Minibinder mutations against a Solobacterium NUDIX family hydrolase

Target hydrolase: MQYNHHVSVSGLIVNENDEVLLVKNAFRGWECPTGFVAEHESLQNALERIIFDETGVNVTILDLVGINKDLTFNNVNVDFICKYESGELVANGSSQEVKWVNKMDAKLMVKDALVHEMLQNMLYYRGKVGCWNFKKNPFEMIEKDVYPKI

Starting minibinder: MIKMTVSELVEYMKEQGVSKRGIFNFMMDVGKYTTADEIFDYLKKEFDLSDEAAKIIAEAAESIMEENQ

The two are predicted to dock like this:
Amino acid sequence: MQYNHHVSVSGLIVNENDEVLLVKNAFRGWECPTGFVAEHESLQNALERIIFDETGVNVTILDLVGINKDLTFNNVNVDFICKYESGELVANGSSQEVKWVNKMDAKLMVKDALVHEMLQNMLYYRGKVGCWNFKKNPFEMIEKDVYPKI
Amino acid sequence: MIKMTVSELVEYMKEQGVSKRGIFNFMMDVGKYTTADEIFDYLKKEFDLSDEAAKIIAEAAESIMEENQ
Repeated sequence: MQYNHHVSVSGLIVNENDEVLLVKNAFRGWECPTGFVAEHESLQNALERIIFDETGVNVTILDLVGINKDLTFNNVNVDFICKYESGELVANGSSQEVKWVNKMDAKLMVKDALVHEMLQNMLYYRGKVGCWNFKKNPFEMIEKDVYPKI
Repeated sequence: MIKMTVSELVEYMKEQGVSKRGIFNFMMDVGKYTTADEIFDYLKKEFDLSDEAAKIIAEAAESIMEENQ
């Protein structure tokens, strides 16, 4: 029995114009900035690093809004809402494009099923944290809870 | 059939020169494919991998998904 997990973080970044920041991935299409947490790295530091590396922007983390586990590849992902602080957009790494979009357009632009579910949870956050378990091949949501229950 | 844990697969991909970002993208996307042949084609398109490395990764990923059904 193996107990090792990978950990990833994702961030919905909101600016003063109530726009959100999307990055374009070659296969998944438009999505929120996301990536692995390194060994000995805090979740918050990882998210700030990933957002800067992918988009050129600096943020303040405001809310933890979701925890979800990939049961197939044994990865735990944590979703945050962030406030834009500074920086000009620069597409880096594997991302093809970086863009501020209004929230309605973001919902239309995100095509990947899992990414769309995660975006909806972050956009409609009302103080309850999502806790989801899913598997791959095929993608299937096994459990979809929110906390607190009351 | 090549069998690895997820941790062993990730370490093998690192040894073959796949970036941390590349490994993340692979894990996010590989579930869209059902067979080692499909995964092999994806790996050869997306990564600068030898045929041997891509075959090992593809078979290991297929095995992980089959065992976790």

All structures and effects on binding were computed, not measured by experiment.

1. The predicted grip of the N25→K + E46→N candidate loosened greatly, and the starting design remained the running best. Binder N25, in helix 2, had hydrogen-bonded to target N25, R28 and S94, while E46, in helix 3, only grazed target F27. The candidate could not be placed reliably. A lysine beside target R28 may have been repelled, but neither mutation was tested alone.

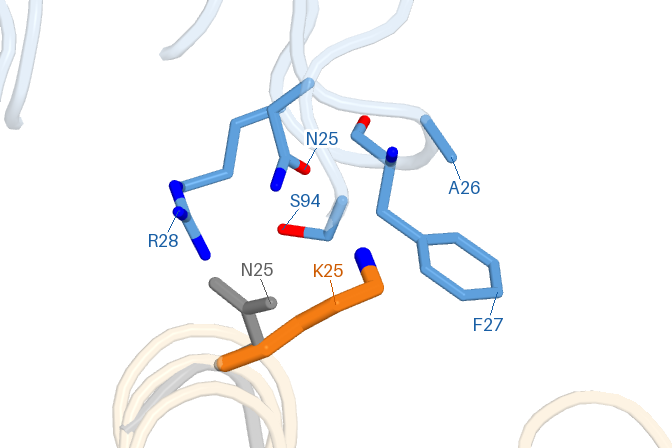
N25→K overlaid on the earlier pose, with the old side chain gray, the new one orange and target residues, including N25, R28 and S94, blue. These views use one predicted model apiece and draw its polar contacts as dashes; the text counts only contacts that most of the models share.

2. Candidate M28→W + N68→I had lower predicted affinity than the running best and was dropped. In helix 2, the tryptophan kept methionine's contacts and reached target L114, V115 and M118. In helix 4, the isoleucine added target L71 to the existing T72 contact. However, binder M27 lost target F36, suggesting that the extra bulk shifted helix 2.

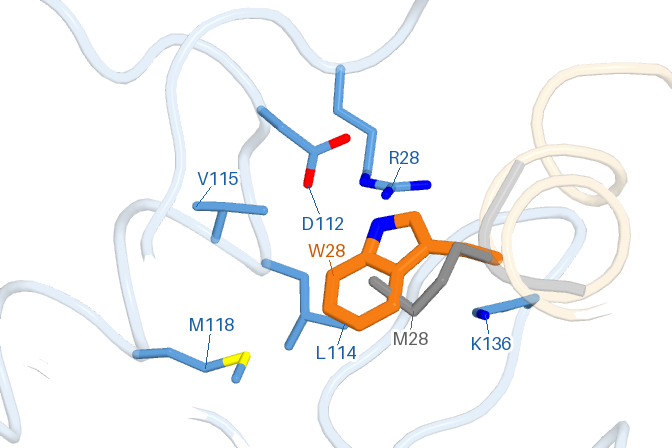
M28→W among target R28, L114, V115, M118 and K136.

3. Grafting M65→L onto the running best left its modelled grip about unchanged, so methionine stayed. Leucine at this helix 4 position still lay against target F73 and N137 but no longer reached T72, a contact that appeared dispensable.

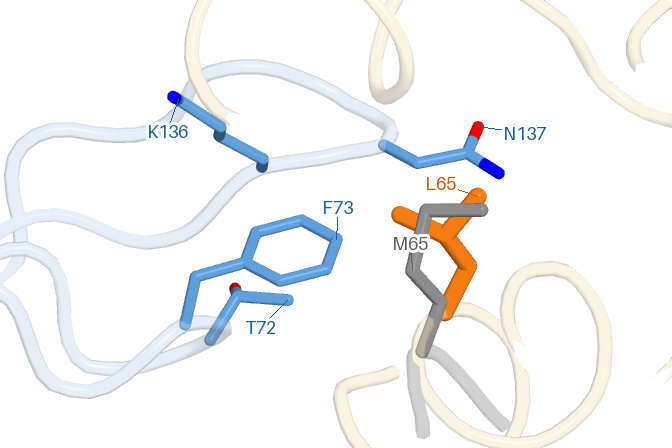
M65→L beside target T72, F73 and N137.

4. The computed binding call for V6→N + T34→S was a loss, and neither was kept. Binder V6, in helix 1, had rested on target F73. Asparagine retained that contact and added hydrogen bonds to the target backbone at T72 and F73, perhaps without repaying the cost of burying a polar amide. Binder loop residue 34 only brushed target N137 in either form.

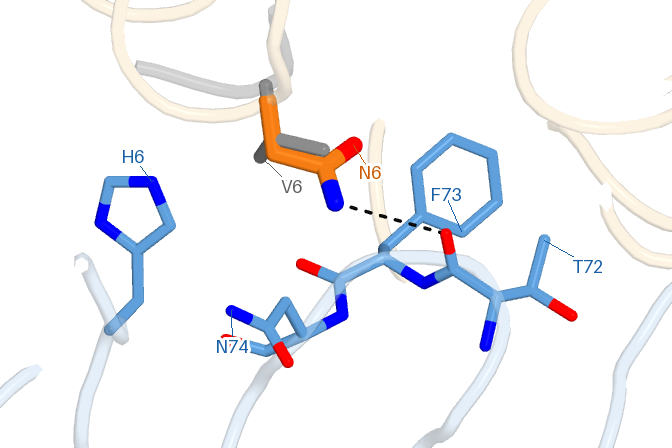
V6→N near target H6, T72, F73 and N74.

5. With I23→V + D29→E, the binder was expected to bind far less tightly, and the pair was discarded. In helix 2, I23 had touched target F36, while D29 lay against target F27 and formed a salt bridge with R28. No dependable pose emerged. Both mutations preserved chemical character, so side-chain length probably mattered at one or both sites.

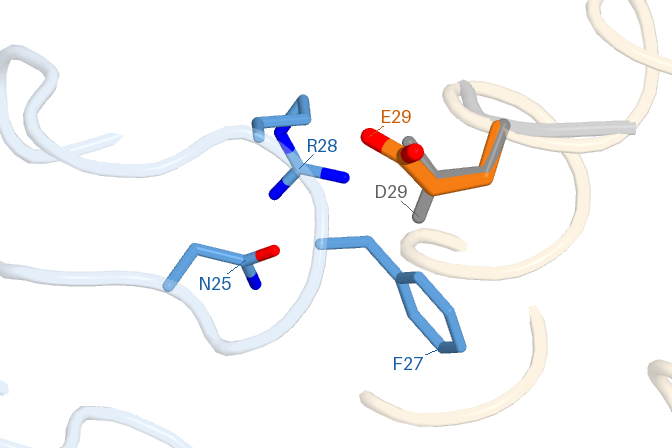
D29→E overlaid on the earlier pose, near target N25, F27 and R28.

6. The modelled grip of the M27→E candidate loosened sharply, so methionine was retained. From helix 2, it had nestled against target F36 and F73, with its backbone hydrogen-bonded to target K136. The candidate's placement was uncertain, plausibly because a carboxylate is costly to bury between aromatic rings.

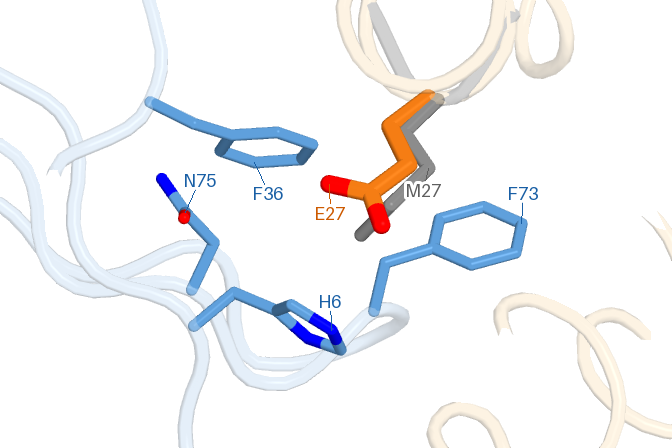
M27→E overlaid on the earlier pose, among target H6, F36, F73 and N75.

7. Predicted affinity for E46→D + I64→Q fell below that of the running best, which stood. Aspartate gave up the binder's faint touch on target F27. In helix 4, I64 had packed against target F73, whereas glutamine only skimmed T72 and F73. The lost hydrophobic packing seemed the likelier cause, though this pair could not establish it.

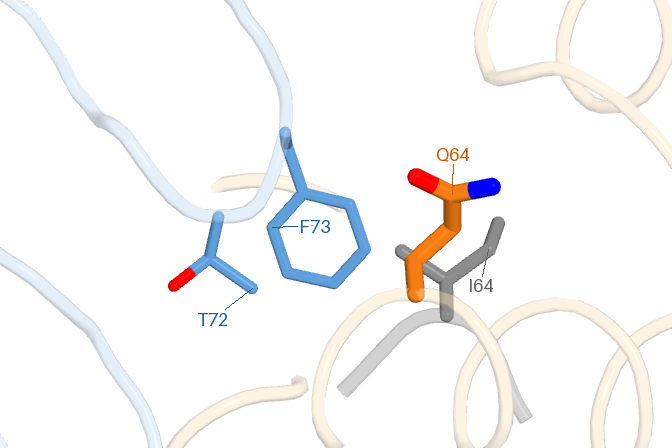
I64→Q beside target T72 and F73.

8. Adding N25→L + N68→L to the running best greatly loosened its predicted grip, and both were set aside. No trustworthy pose was found. Leucine could not supply the side-chain hydrogen bonds of binder N25, and its effect on the contact between binder residue 68 and target T72 was unknown. Together with candidate 1, this implicated N25 without isolating it.

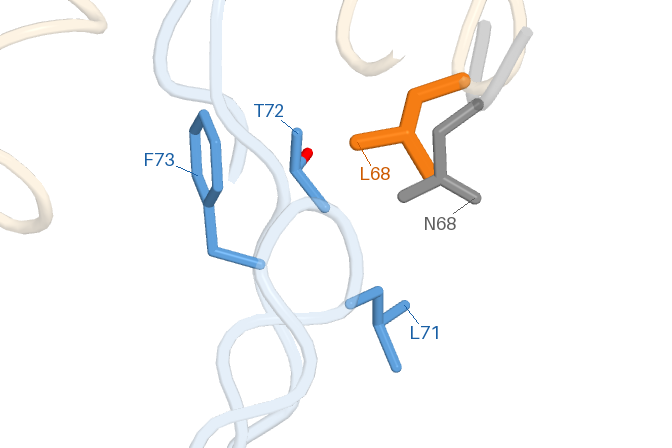
N68→L overlaid on the earlier pose, near target L71, T72 and F73.

9. The predicted binding call for I64→A was a loss, so isoleucine stayed. Alanine fell short of target F73, and neighboring binder M65 lost target T72. This single mutation supported the inference from candidate 7 that position 64 needed a substantial hydrophobic side chain.

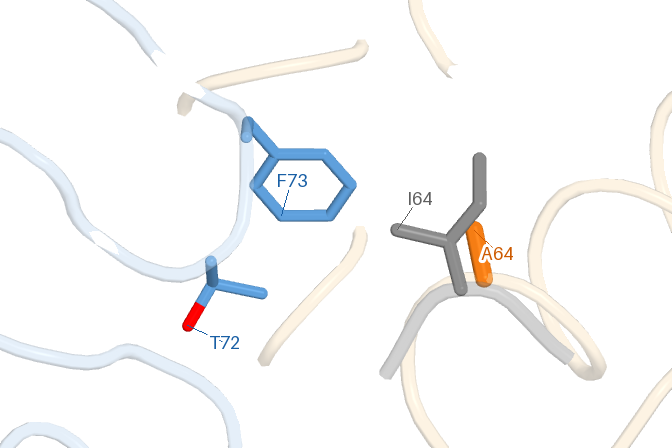
I64→A beside target T72 and F73.

10. With F24→T, the binder was expected to bind much less tightly, and the mutation was rejected. The helix 2 phenylalanine had covered target strand residues S8, T34, G35 and F36. The candidate had no reliable pose, probably because a small, polar threonine could not replace the broad ring. Threonine also suits helices less well.

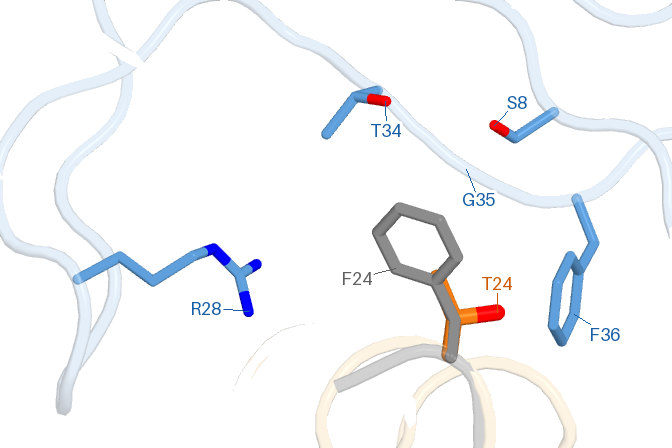
F24→T overlaid on the earlier pose, against target S8, T34, G35 and F36.

11. The computed grip of the M28→E candidate loosened, and methionine stayed. Glutamate still touched target R28 and formed a salt bridge with target K136, but lost the backbone hydrogen bond to that lysine and sat near the negative target D70. Binder M27 also lost target F36, as in candidate 2. These costs apparently outweighed the new charge pair.

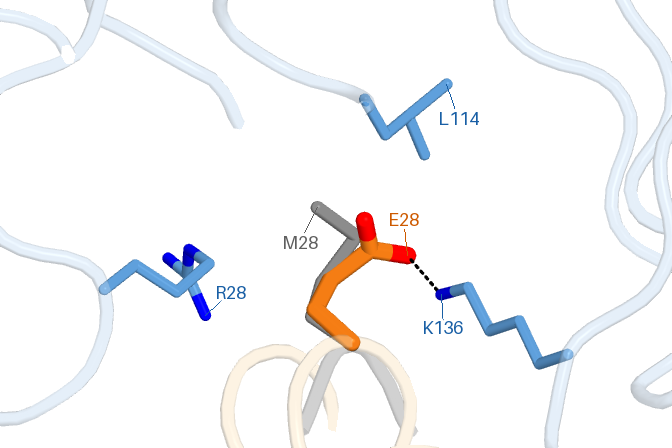
M28→E near target R28, L114 and K136.

12. Candidate R21→K had predicted affinity similar to the running best and was not adopted. In helix 2, lysine preserved the salt bridge to target E54 and the hydrogen bond to the target T34 backbone. It lost arginine's bonds to target E31 and S94, and binder M65 and N68 slipped off target T72. Relief from the nearby positive charge of target R28 may have compensated.

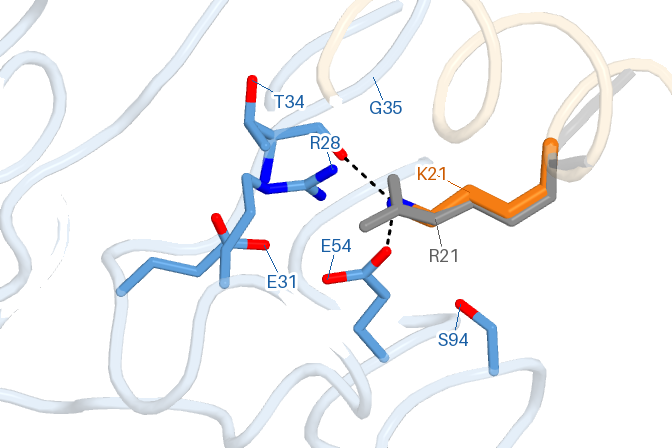
R21→K among target R28, E31, T34, E54 and S94.

13. Grafting V6→I + Y42→S onto the running best severely loosened its modelled grip, so neither was carried forward. Binder V6 had contacted target F73, and Y42, in helix 3, had leaned on target F27. Without a credible pose, crowding by isoleucine and loss of aromatic packing both remained possible explanations.

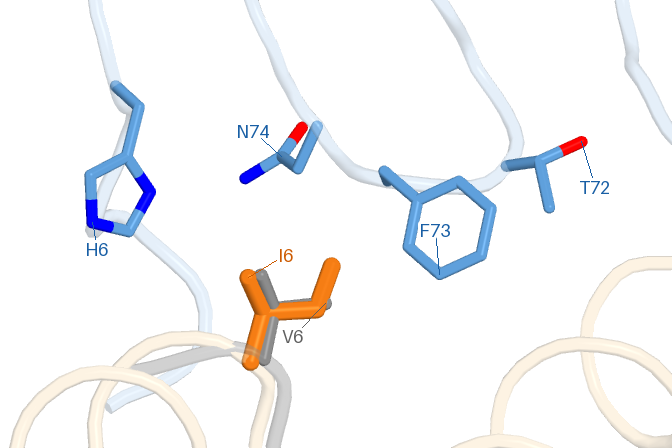
V6→I overlaid on the earlier pose, near target H6, T72 and F73.

14. The computed binding call for S7→E + K20→S was a gain, and this candidate became the running best. In helix 1, S7 had grazed target N4 and H6, while glutamate grazed only N4. Residue 20, in helix 2, brushed target F36 before and after, and binder N68 lost target T72. These contacts did not explain the improvement.

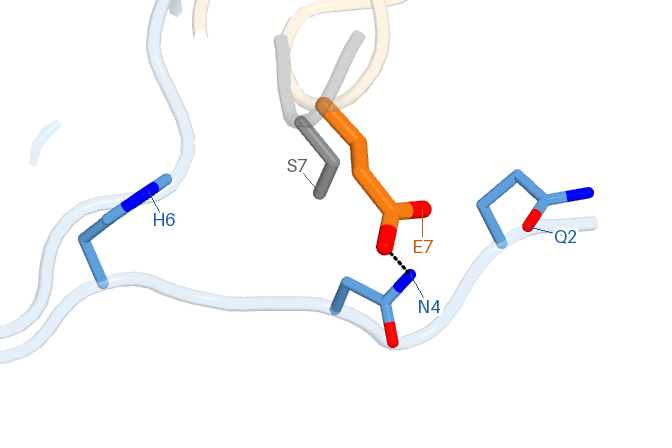
S7→E near target Q2, N4 and H6.

15. With V30→I + K32→Y, both in helix 2, the binder was expected to bind less tightly than the new running best, which was kept. Residue 30 still met target F73. Tyrosine stayed against target F27 but replaced lysine's salt bridge to target D112 with a hydrogen bond. Binder D29 lost packing against target R28, although binder N25 gained a hydrogen bond to target N25. Weaker charge pairing may have contributed.

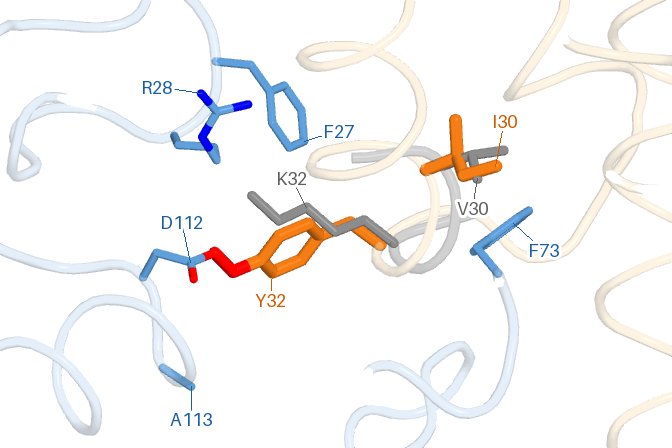
K32→Y and V30→I with target F27, R28, F73 and D112.

16. The predicted grip of the E62→I candidate neither tightened nor loosened appreciably, so glutamate stayed. Neither side chain at this helix 4 position made lasting contact with the target. Binder Q69 gained a hydrogen bond to the target N137 backbone, without evident benefit.

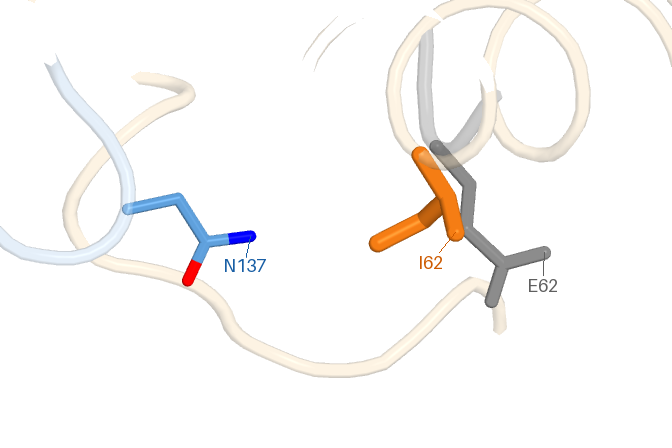
E62→I shown with target N137.

17. Candidate Y42→W had higher predicted affinity and became the running best. Tryptophan, like tyrosine, lay against target F27, and its larger ring may have covered it better. Binder N25 gained contact with target F27 and a hydrogen bond to target N25. Meanwhile, binder K32 and Y33 stopped packing on that ring, and binder D29 approached the like-charged target D112.

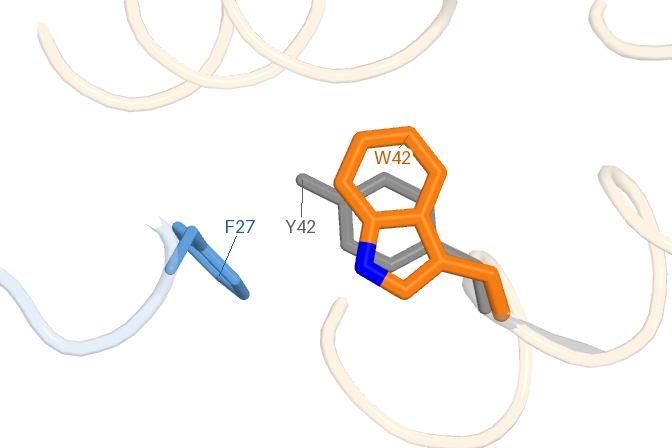
Y42→W beside target F27.

18. Adding I23→Y improved the modelled grip, and the mutation was carried forward. Tyrosine took over isoleucine's contact with target F36, possibly benefiting from ring-to-ring packing. Binder F47 gained target F27 and binder M65 gained target T72, while binder F24 lost target S8, so a wider resettling may also have contributed.

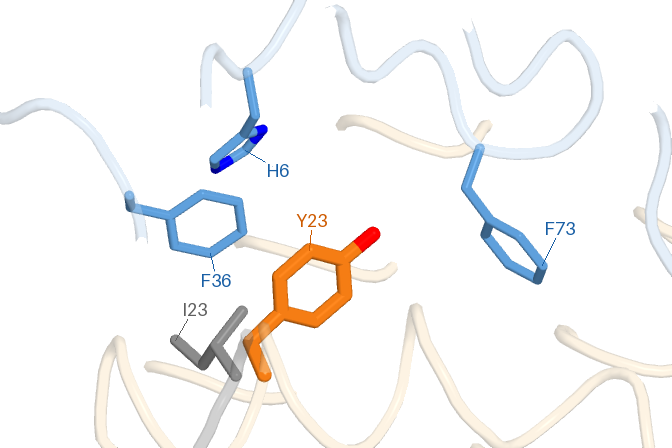
I23→Y with target H6, F36 and F73.

19. The predicted binding call for E46→S was essentially no change, and the running best stood. Serine, like glutamate in this background, touched target F27, suggesting that the charge was unnecessary. Binder M28 and Q69 lost their backbone-mediated hydrogen bonds to target K136 and N137, respectively, and binder M65 lost target T72, at little apparent cost.

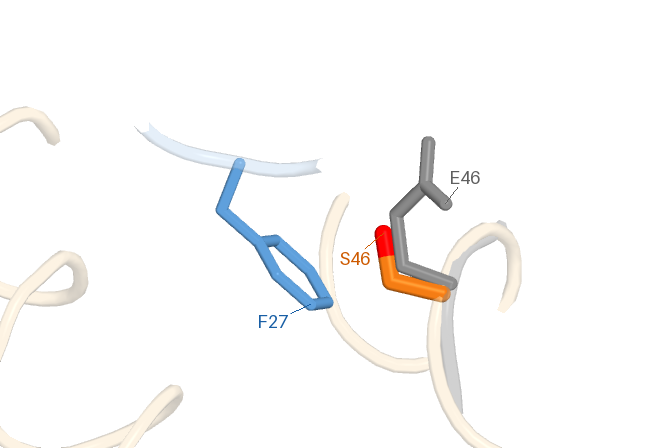
E46→S beside target F27.

The best design overall carried S7→E + K20→S + I23→Y + Y42→W. It was predicted to bind far better than the start, with a confidently modelled interface.

Final minibinder: MIKMTVEELVEYMKEQGVSSRGYFNFMMDVGKYTTADEIFDWLKKEFDLSDEAAKIIAEAAESIMEENQ

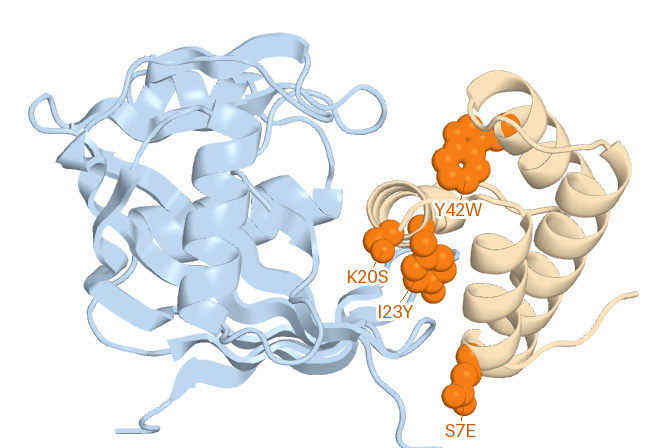
The final complex, with the target pale blue, the binder pale orange and side chains differing from the start as orange spheres.

The predictions favored a binder that covered target F27, F36 and F73 with hydrophobic side chains. Helix 2 carried much of the interface, with aromatic Y23 and F24 against target F36 and M27 spanning target F36 and F73. A large aromatic at binder position 42 suited target F27, while nonpolar binder V6, V30, I64 and methionine or leucine at 65 gathered around target F73.

Among polar contacts, the predictions favored a positive residue at binder position 21 near target E54. On the less certain evidence of paired mutations, they also favored hydrogen-bonding N25, D29 opposite target R28, K32 opposite target D112, and binder E7 together with S20. Binder positions 46 and 62 tolerated the single mutations tried. The changes to avoid were acidic side chains at binder positions 27 or 28 and small or polar ones at 24 or 64. Extra contacts alone did not ensure tighter predicted binding, particularly when binder M27 lost its hold on target F36.